Scientist: The target is a DUF6894 domain-containing protein from Methylobacterium soli, possibly just one domain of it: MPRYTFTVVFGTEAVEQPFVRSLGDADAAWQAARVMIRELMTATADARLISAAMIVTDAAGEIVFELPFAEVMT

The starting design is an antibody Fv: VH: QVQLVESGGNVVQPGRSLRLSCTASGFTFSEYELHWVRQAPDKGLEWVAIIEYPGSLAFYADSVKGRFTISRDNSKDTLYLQMNSLRAEDTAVYYCAKEDQDGGTDEFISVWGQGTTVTVSS VL: DIQMTQSPSTLSASVGDRVTITCRASQSIYDELAWYQQKPGKAPKLLIYKADILESGVPSRFSGSGSGTEFTLTISGLQPDDFATYYCQQDFFLLTFGQGTKVEIK

This is the structural model for those sequences.
Amino acid sequence: MPRYTFTVVFGTEAVEQPFVRSLGDADAAWQAARVMIRELMTATADARLISAAMIVTDAAGEIVFELPFAEVMT
Amino acid sequence: QVQLVESGGNVVQPGRSLRLSCTASGFTFSEYELHWVRQAPDKGLEWVAIIEYPGSLAFYADSVKGRFTISRDNSKDTLYLQMNSLRAEDTAVYYCAKEDQDGGTDEFISVWGQGTTVTVSS
Amino acid sequence: DIQMTQSPSTLSASVGDRVTITCRASQSIYDELAWYQQKPGKAPKLLIYKADILESGVPSRFSGSGSGTEFTLTISGLQPDDFATYYCQQDFFLLTFGQGTKVEIK
């Protein structure tokens, strides 16, 4: 299964350790990212998290997509 | 030897506050994500909160959000849980827990403390 | 959030039995599942992570399998030390525990 790296950023800076998940393809990674963002926004006490984005890279380090938290929450 | 030791559990009335501590040893404290997990009497495990590294973002279970605050003091190798507006349903053994990053990026709880007991009753 | 449902809630067995515990996730968690053992008055102990990888020092009679939404923990040749409560836990994002399965002496 392909591996994808998920990085939460504010602006252009990563503020958390990236994490890796093995997923079927890029569409699966995109669906997973949407679910992850909703759960993180539910679990956070910090309203500023809405300004974050999730950057997903593949095993070669290439950006697959960038998904703003605000986009998922609308 | 990796160790986590909780303290600060007590018997308190509803609406009061309590601060739990968890002292860590045997690993580089500042480089790991840390959790609080609780277990009510004769009940299952319930995740409470995580504090991540290096940015120190924190996330909470819905049942405690707005009332509890997780924090860490890396100079003392100590994790905290500030519990405000305590309710009877917060009665539990509270465990401090360390995520392991074995194999790089997979996250799972490999080390648990012995727990500290919080009882909230009138 | 991701709900984890274990079955059975309680299981009666004898030493030497083969027992199987099932855990179901409310959505795919791929292989991001752990199993824990807990004895009365003790903290939980990690047995298996990534659905099927044994933690160091765990007896080989424990095994895990599954992916996606359905997972099993199997104990082959149950020993007296194995009478305990078992929890599954997803770590795909944040953490959610199953309700637990108590394994009791028949």

How does it sit?

Colleague: CDR-H2 lies along the target's Val15 to Gln17 stretch and reaches a helical patch around Leu40. CDR-H3 meets the strands bearing Arg3 and Val20, while CDR-L3 lies between Arg21 and the helix carrying Met36. Binder residues are marked HC or LC and numbered sequentially along each chain; unmarked residues are the target's. Every structure, gain, loss and tie here is computed, not measured.

Scientist: What happens in the first trial, with HC p.Gly55Arg, p.Gly104Asp and p.Thr105Asp?

Colleague: They are predicted to strengthen binding, and this becomes the best design so far. In CDR-H2, HC Arg55 adds a salt bridge to Glu13 and a backbone hydrogen bond to Glu16, where glycine only grazed Val15. In CDR-H3, HC Asp104 and Asp105 both pair with Arg3, previously hydrogen-bonded by HC Thr105. Matching charges probably helps, though no single mutation can take the credit.

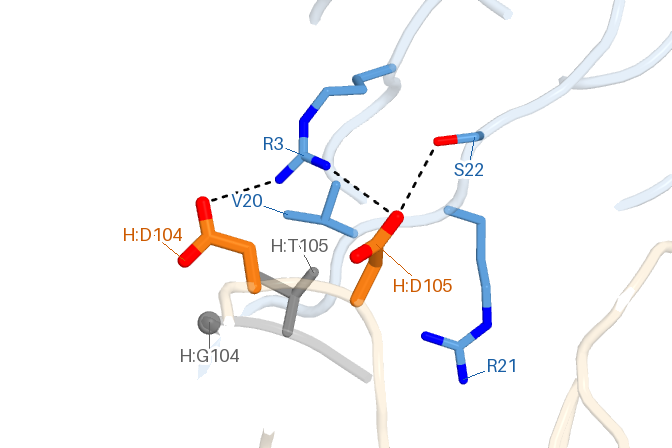
HC p.Gly104Asp and p.Thr105Asp near Arg3, Val20, Arg21 and Ser22, with the old binder laid onto the new pose, old side chains gray, new ones orange and target residues blue. Only one of the repeated predictions is pictured each time, with dashes for its possible hydrogen bonds; a bond that most other predictions lack is treated as absent in the text.

Scientist: Building on that, what about LC p.Phe92Leu?

Colleague: It ranks far worse. In CDR-L3, LC Phe92 nestles against Arg21, Leu23, Ala32 and Met36. Leucine keeps the backbone hydrogen bond to Arg21 but trades that packing for Val35, suggesting that the site needs a broad ring.

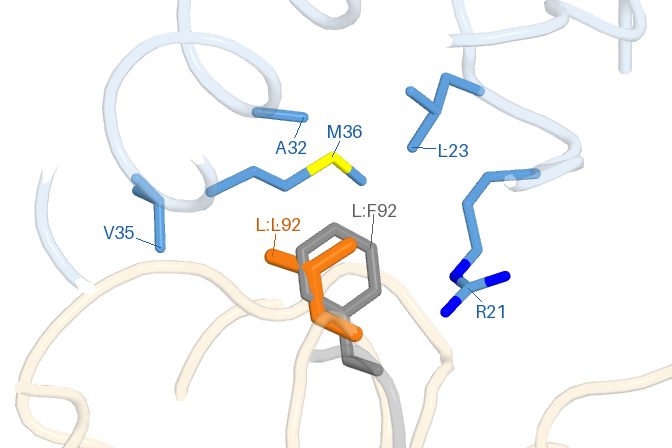
LC p.Phe92Leu with Arg21, Leu23, Ala32, Val35 and Met36.

Scientist: And HC p.Glu107Arg?

Colleague: The modelled interface deteriorates. HC Glu107 in CDR-H3 forms a salt bridge with Arg21. Arginine touches Phe19 but brings positive charge beside Arg21, probably turning attraction into repulsion.

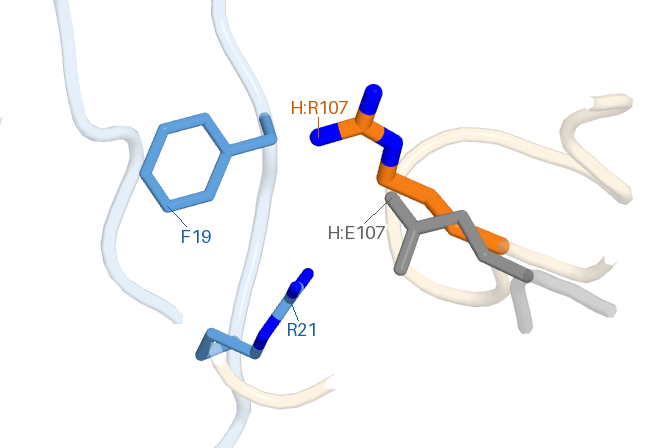
HC p.Glu107Arg beside Phe19 and Arg21.

Scientist: How do HC p.Tyr53Glu, p.Asp104Glu and p.Asp105Gly fare together?

Colleague: They are predicted to be tolerated, ranking about level, so the best design so far stands. HC Glu53 keeps the backbone pairing with Gln17 but loses tyrosine's packing there. HC positions 104 and 105 give up their salt bridges to Arg3, and HC Asp106 forms one instead, which may compensate.

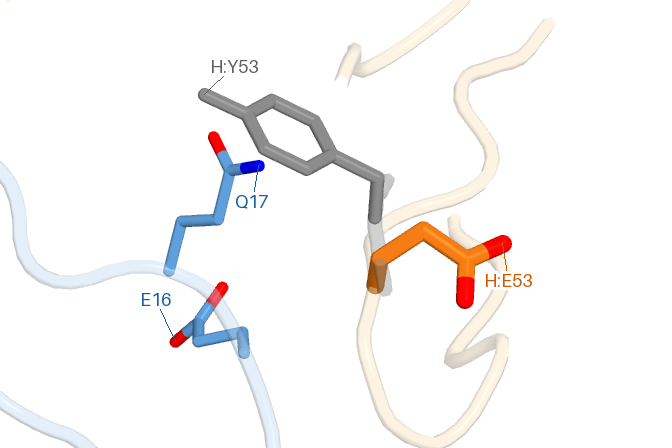
HC p.Tyr53Glu beside Glu16 and Gln17.

Scientist: What does HC p.Phe59Trp do?

Colleague: The calculation strongly disfavors it. HC Phe59 in CDR-H2 rests among Leu40, Ala43, Thr44 and Leu49. With tryptophan, the binder cannot be placed reliably; perhaps the larger ring does not fit.

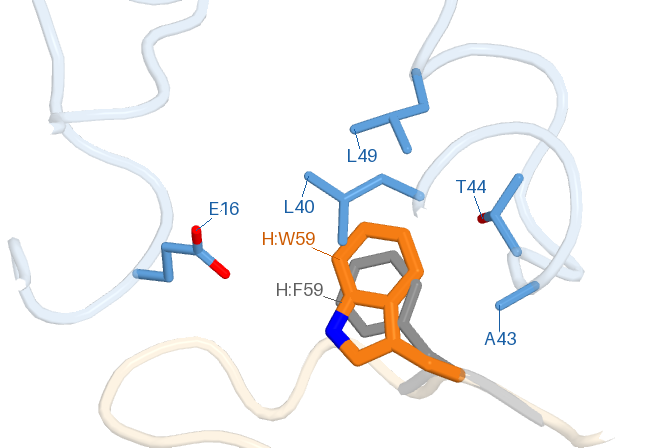
HC p.Phe59Trp with Glu16, Leu40, Ala43, Thr44 and Leu49.

Scientist: And HC p.Tyr53Arg, p.Pro54Gly and p.Phe59Tyr?

Colleague: That combination ranks worse. HC Arg53 still contacts Gln17 but lacks tyrosine's backbone pairing, HC Gly54 loses proline's contact with Glu16, and HC Tyr59 misses Leu49. Any of these could contribute.

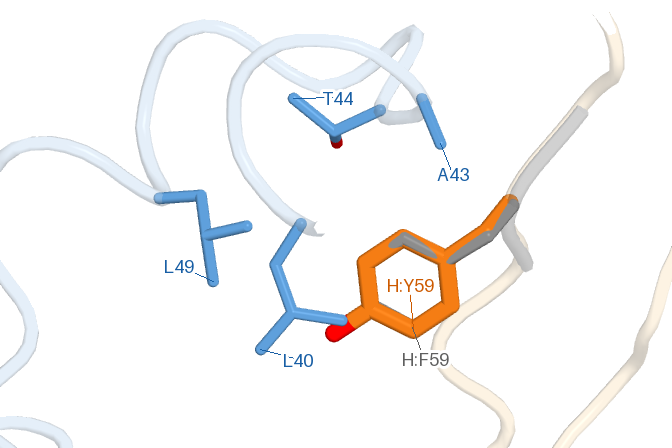
HC p.Phe59Tyr with Leu40, Ala43, Thr44 and Leu49.

Scientist: What about HC p.Glu52Asp and p.Tyr53Pro with LC p.Phe93Gly?

Colleague: They are predicted to be very damaging, and no dependable pose emerges. Beforehand, HC Glu52 lies against Glu16, HC Tyr53 pairs with Gln17, and LC Phe93 in CDR-L3 covers Phe19, Met36, Glu39 and Leu40. Proline removes a backbone hydrogen-bond donor and glycine removes a ring, but this trial cannot separate the effects.

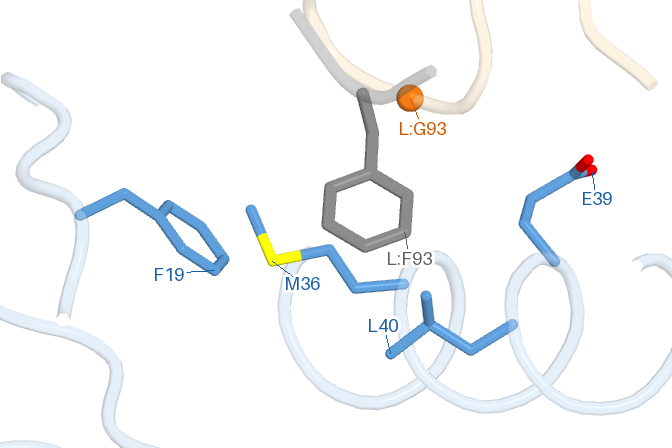
LC p.Phe93Gly near Phe19, Met36, Glu39 and Leu40, with the variant laid onto the earlier pose.

Scientist: And HC p.Gly103Asp?

Colleague: The calculation favors it, and it carries forward as the best design so far. Neither residue at this CDR-H3 position touches the target steadily. The salt bridging to Arg3 shifts from HC Asp104 and Asp105 to HC Asp106, while HC Asp104 gains a backbone hydrogen bond there. Loop shape or overall charge may matter, but the contacts do not clearly explain the gain.

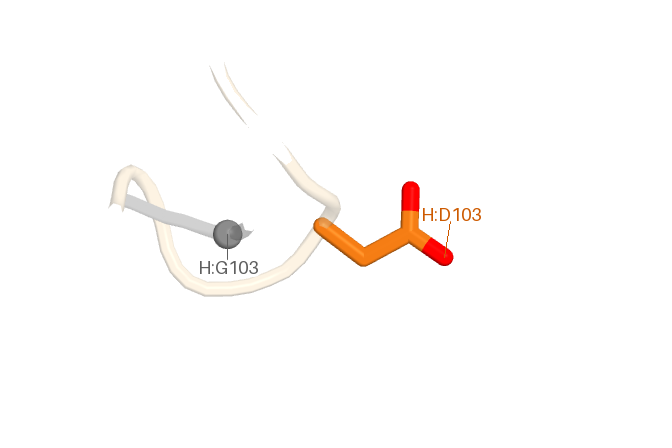
HC p.Gly103Asp, with no target residue close enough to draw.

Scientist: How does LC p.Phe92Leu fare on this new background?

Colleague: It is predicted to weaken binding greatly. Leucine holds on to Arg21 but loses Leu23, Ala32 and Met36, again suggesting that it cannot fill the ring's space.

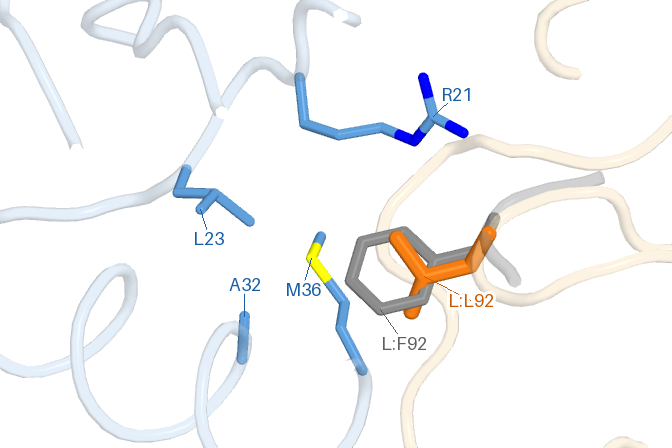
LC p.Phe92Leu with Arg21, Leu23, Ala32 and Met36.

Scientist: What if HC p.Glu31Asp and p.Glu52Asp accompany LC p.Phe92Leu?

Colleague: The design ranks far worse. HC position 31 in CDR-H1 makes no steady contact either way, and HC Asp52 still puts negative charge beside Glu16. LC Leu92 sheds the same packing as before, which could suffice, and CDR-H2 also loses backbone hydrogen bonds to Glu16.

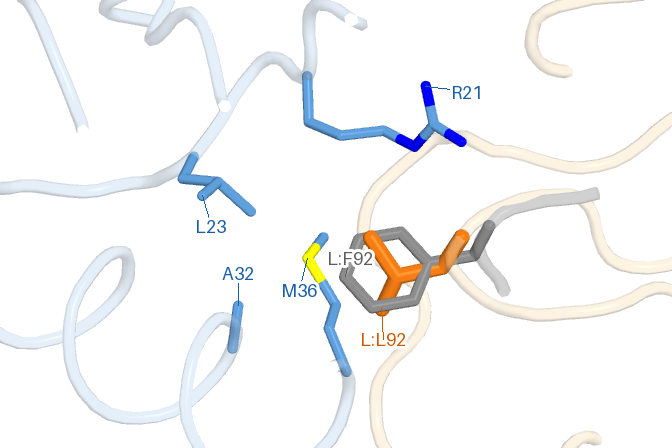
LC p.Phe92Leu near Arg21, Leu23, Ala32 and Met36.

Scientist: And LC p.Phe93Gly alone?

Colleague: It is heavily disfavored by the calculation. Without the ring against Met36, Glu39 and Leu40, the binding pose becomes uncertain, so that ring looks like an anchor.

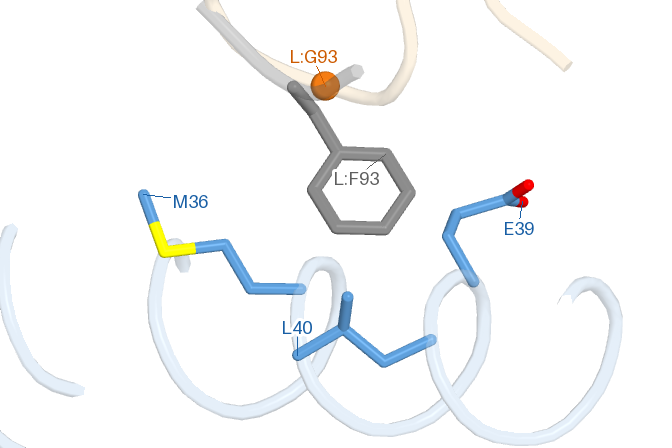
LC p.Phe93Gly near Met36, Glu39 and Leu40, with the variant laid onto the earlier pose.

Scientist: What comes of HC p.Glu33Leu, p.Leu34Met and p.Glu107Asp?

Colleague: The ranking is essentially unchanged, and they are not kept. Neither CDR-H1 position steadily touches the target before or after. HC Asp107 preserves the salt bridge to Arg21, so charge seems to matter more than length there.

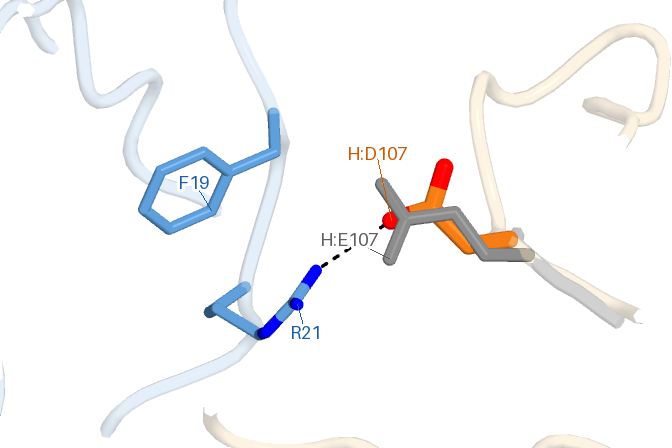
HC p.Glu107Asp beside Phe19 and Arg21.

Scientist: And LC p.Phe93Asn?

Colleague: The modelled interface deteriorates sharply, with no reliable placement for the binder. Small, polar asparagine presumably cannot replace the ring's nonpolar contact with Met36 and Leu40 any more than glycine can.

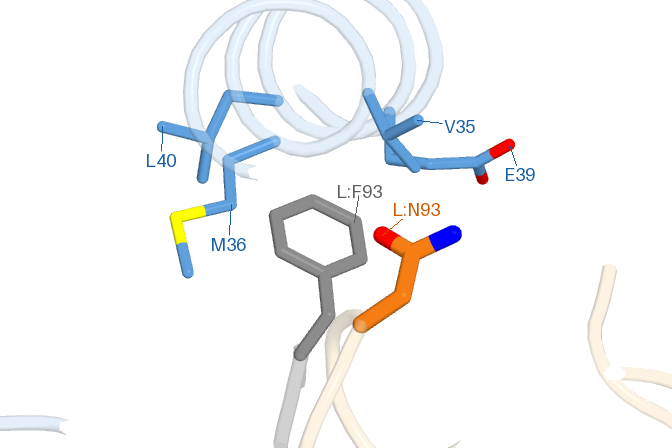
LC p.Phe93Asn near Val35, Met36, Glu39 and Leu40, with the variant laid onto the earlier pose.

Scientist: How about HC p.Glu52Asp and p.Glu107Asp with LC p.Phe92Leu?

Colleague: Together they rank far worse. The aspartates keep the glutamates' contacts with Glu16 and Arg21, respectively. LC Leu92 only leans on Arg21, losing the backbone hydrogen bond and the other packing. It is the likeliest cause, given its effect alone.

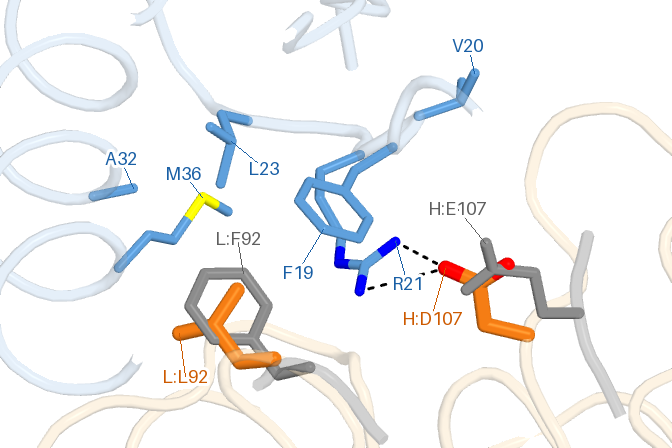
LC p.Phe92Leu and HC p.Glu107Asp with Phe19, Val20, Arg21, Leu23, Ala32 and Met36.

Scientist: What does HC p.Gln101Asp do?

Colleague: It is predicted to be highly damaging. HC Gln101 in CDR-H3 now only brushes Pro18, and aspartate makes no steady contact. Nearby, HC Asp104 and Asp106 lose their bonds to Arg3 as HC Asp105 takes over. The loop may be disturbed, but these shifts hardly explain so large a drop.

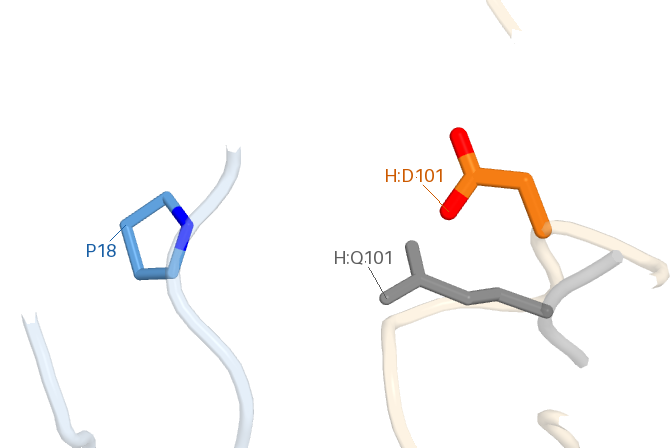
HC p.Gln101Asp near Pro18.

Scientist: And HC p.Phe59Leu?

Colleague: It is predicted to weaken binding. Leucine retains Leu40, Ala43 and Thr44 but falls short of Leu49. Taken with tryptophan's result, this suggests a patch sized for phenylalanine.

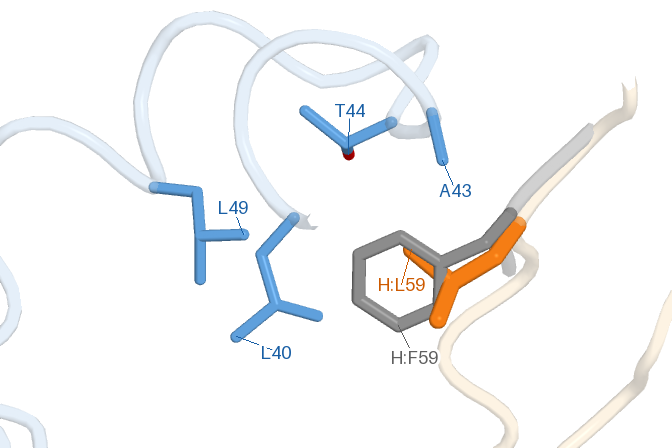
HC p.Phe59Leu with Leu40, Ala43, Thr44 and Leu49.

Scientist: What about HC p.Leu57Gln?

Colleague: It ranks far worse. HC Leu57 in CDR-H2 lies against Val15 and Glu16, with a backbone hydrogen bond to the latter. Glutamine leaves the pose unresolved, possibly because a polar amide suits that nonpolar contact poorly.

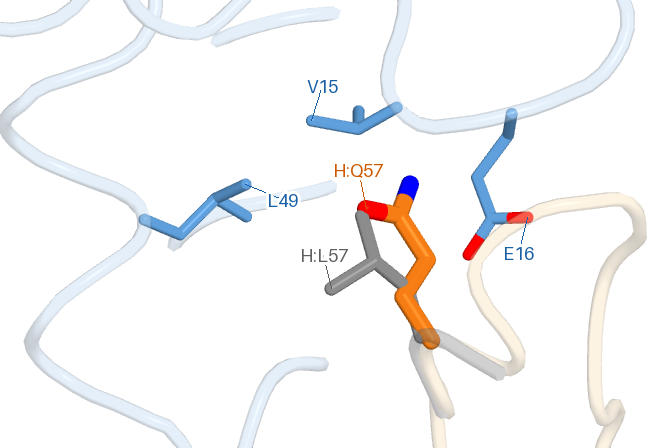
HC p.Leu57Gln near Val15, Glu16 and Leu49, with the variant laid onto the earlier pose.

Scientist: And HC p.Leu57Val, p.Phe59Leu and p.Asp105Tyr?

Colleague: The calculation strongly disfavors the set. HC Val57 keeps Val15 but loses Glu16, as do neighbouring backbone hydrogen bonds. HC Leu59 again misses Leu49, while HC Tyr105 touches Val20 as aspartate does. Losses along CDR-H2 may add up, though the shares are unknown.

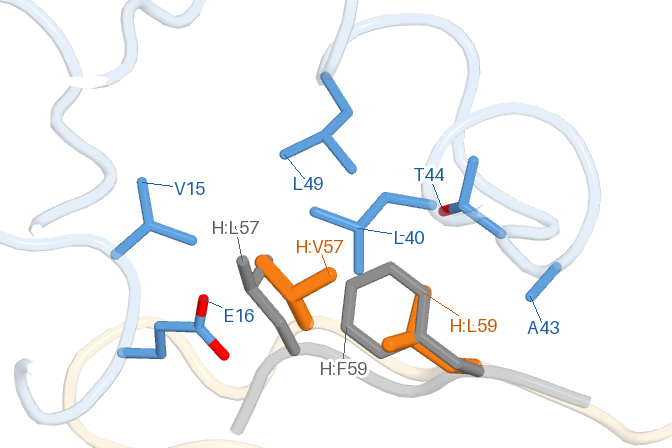
HC p.Leu57Val and p.Phe59Leu with Val15, Glu16, Leu40, Ala43, Thr44 and Leu49.

Scientist: Which design is best overall?

Colleague: The one carrying HC p.Gly55Arg, p.Gly103Asp, p.Gly104Asp and p.Thr105Asp. It ranks far better than the start, with moderate confidence in its predicted interface. Its sequence is: VH: QVQLVESGGNVVQPGRSLRLSCTASGFTFSEYELHWVRQAPDKGLEWVAIIEYPRSLAFYADSVKGRFTISRDNSKDTLYLQMNSLRAEDTAVYYCAKEDQDDDDDEFISVWGQGTTVTVSS VL: DIQMTQSPSTLSASVGDRVTITCRASQSIYDELAWYQQKPGKAPKLLIYKADILESGVPSRFSGSGSGTEFTLTISGLQPDDFATYYCQQDFFLLTFGQGTKVEIK

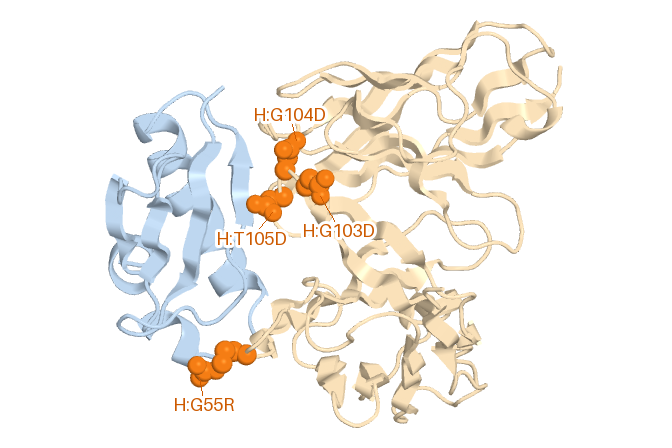
The whole final complex, target pale blue and binder pale orange, with side chains that differ from the start as orange spheres.

Scientist: So what does this target want from a binder?

Colleague: The predictions favor phenylalanine at LC 92, LC 93 and HC 59, covering the nonpolar surface around Met36, Leu40 and Leu49. They favor leucine at HC 57 against Val15, within a CDR-H2 that makes backbone hydrogen bonds to Glu16 and Gln17. HC Arg55 belongs to the favored set, although its Glu13 salt bridge does not persist in the final model.

They also favor acidic residues at HC 103 to 107, near Arg3 and Arg21, with either glutamate or aspartate at HC 107. That preference is local, since aspartate in place of HC Gln101 is strongly disfavored. The changes to avoid are shrinking those phenylalanines, enlarging HC Phe59, making HC Leu57 or LC Phe93 polar, and putting positive charge at HC 107 beside Arg21.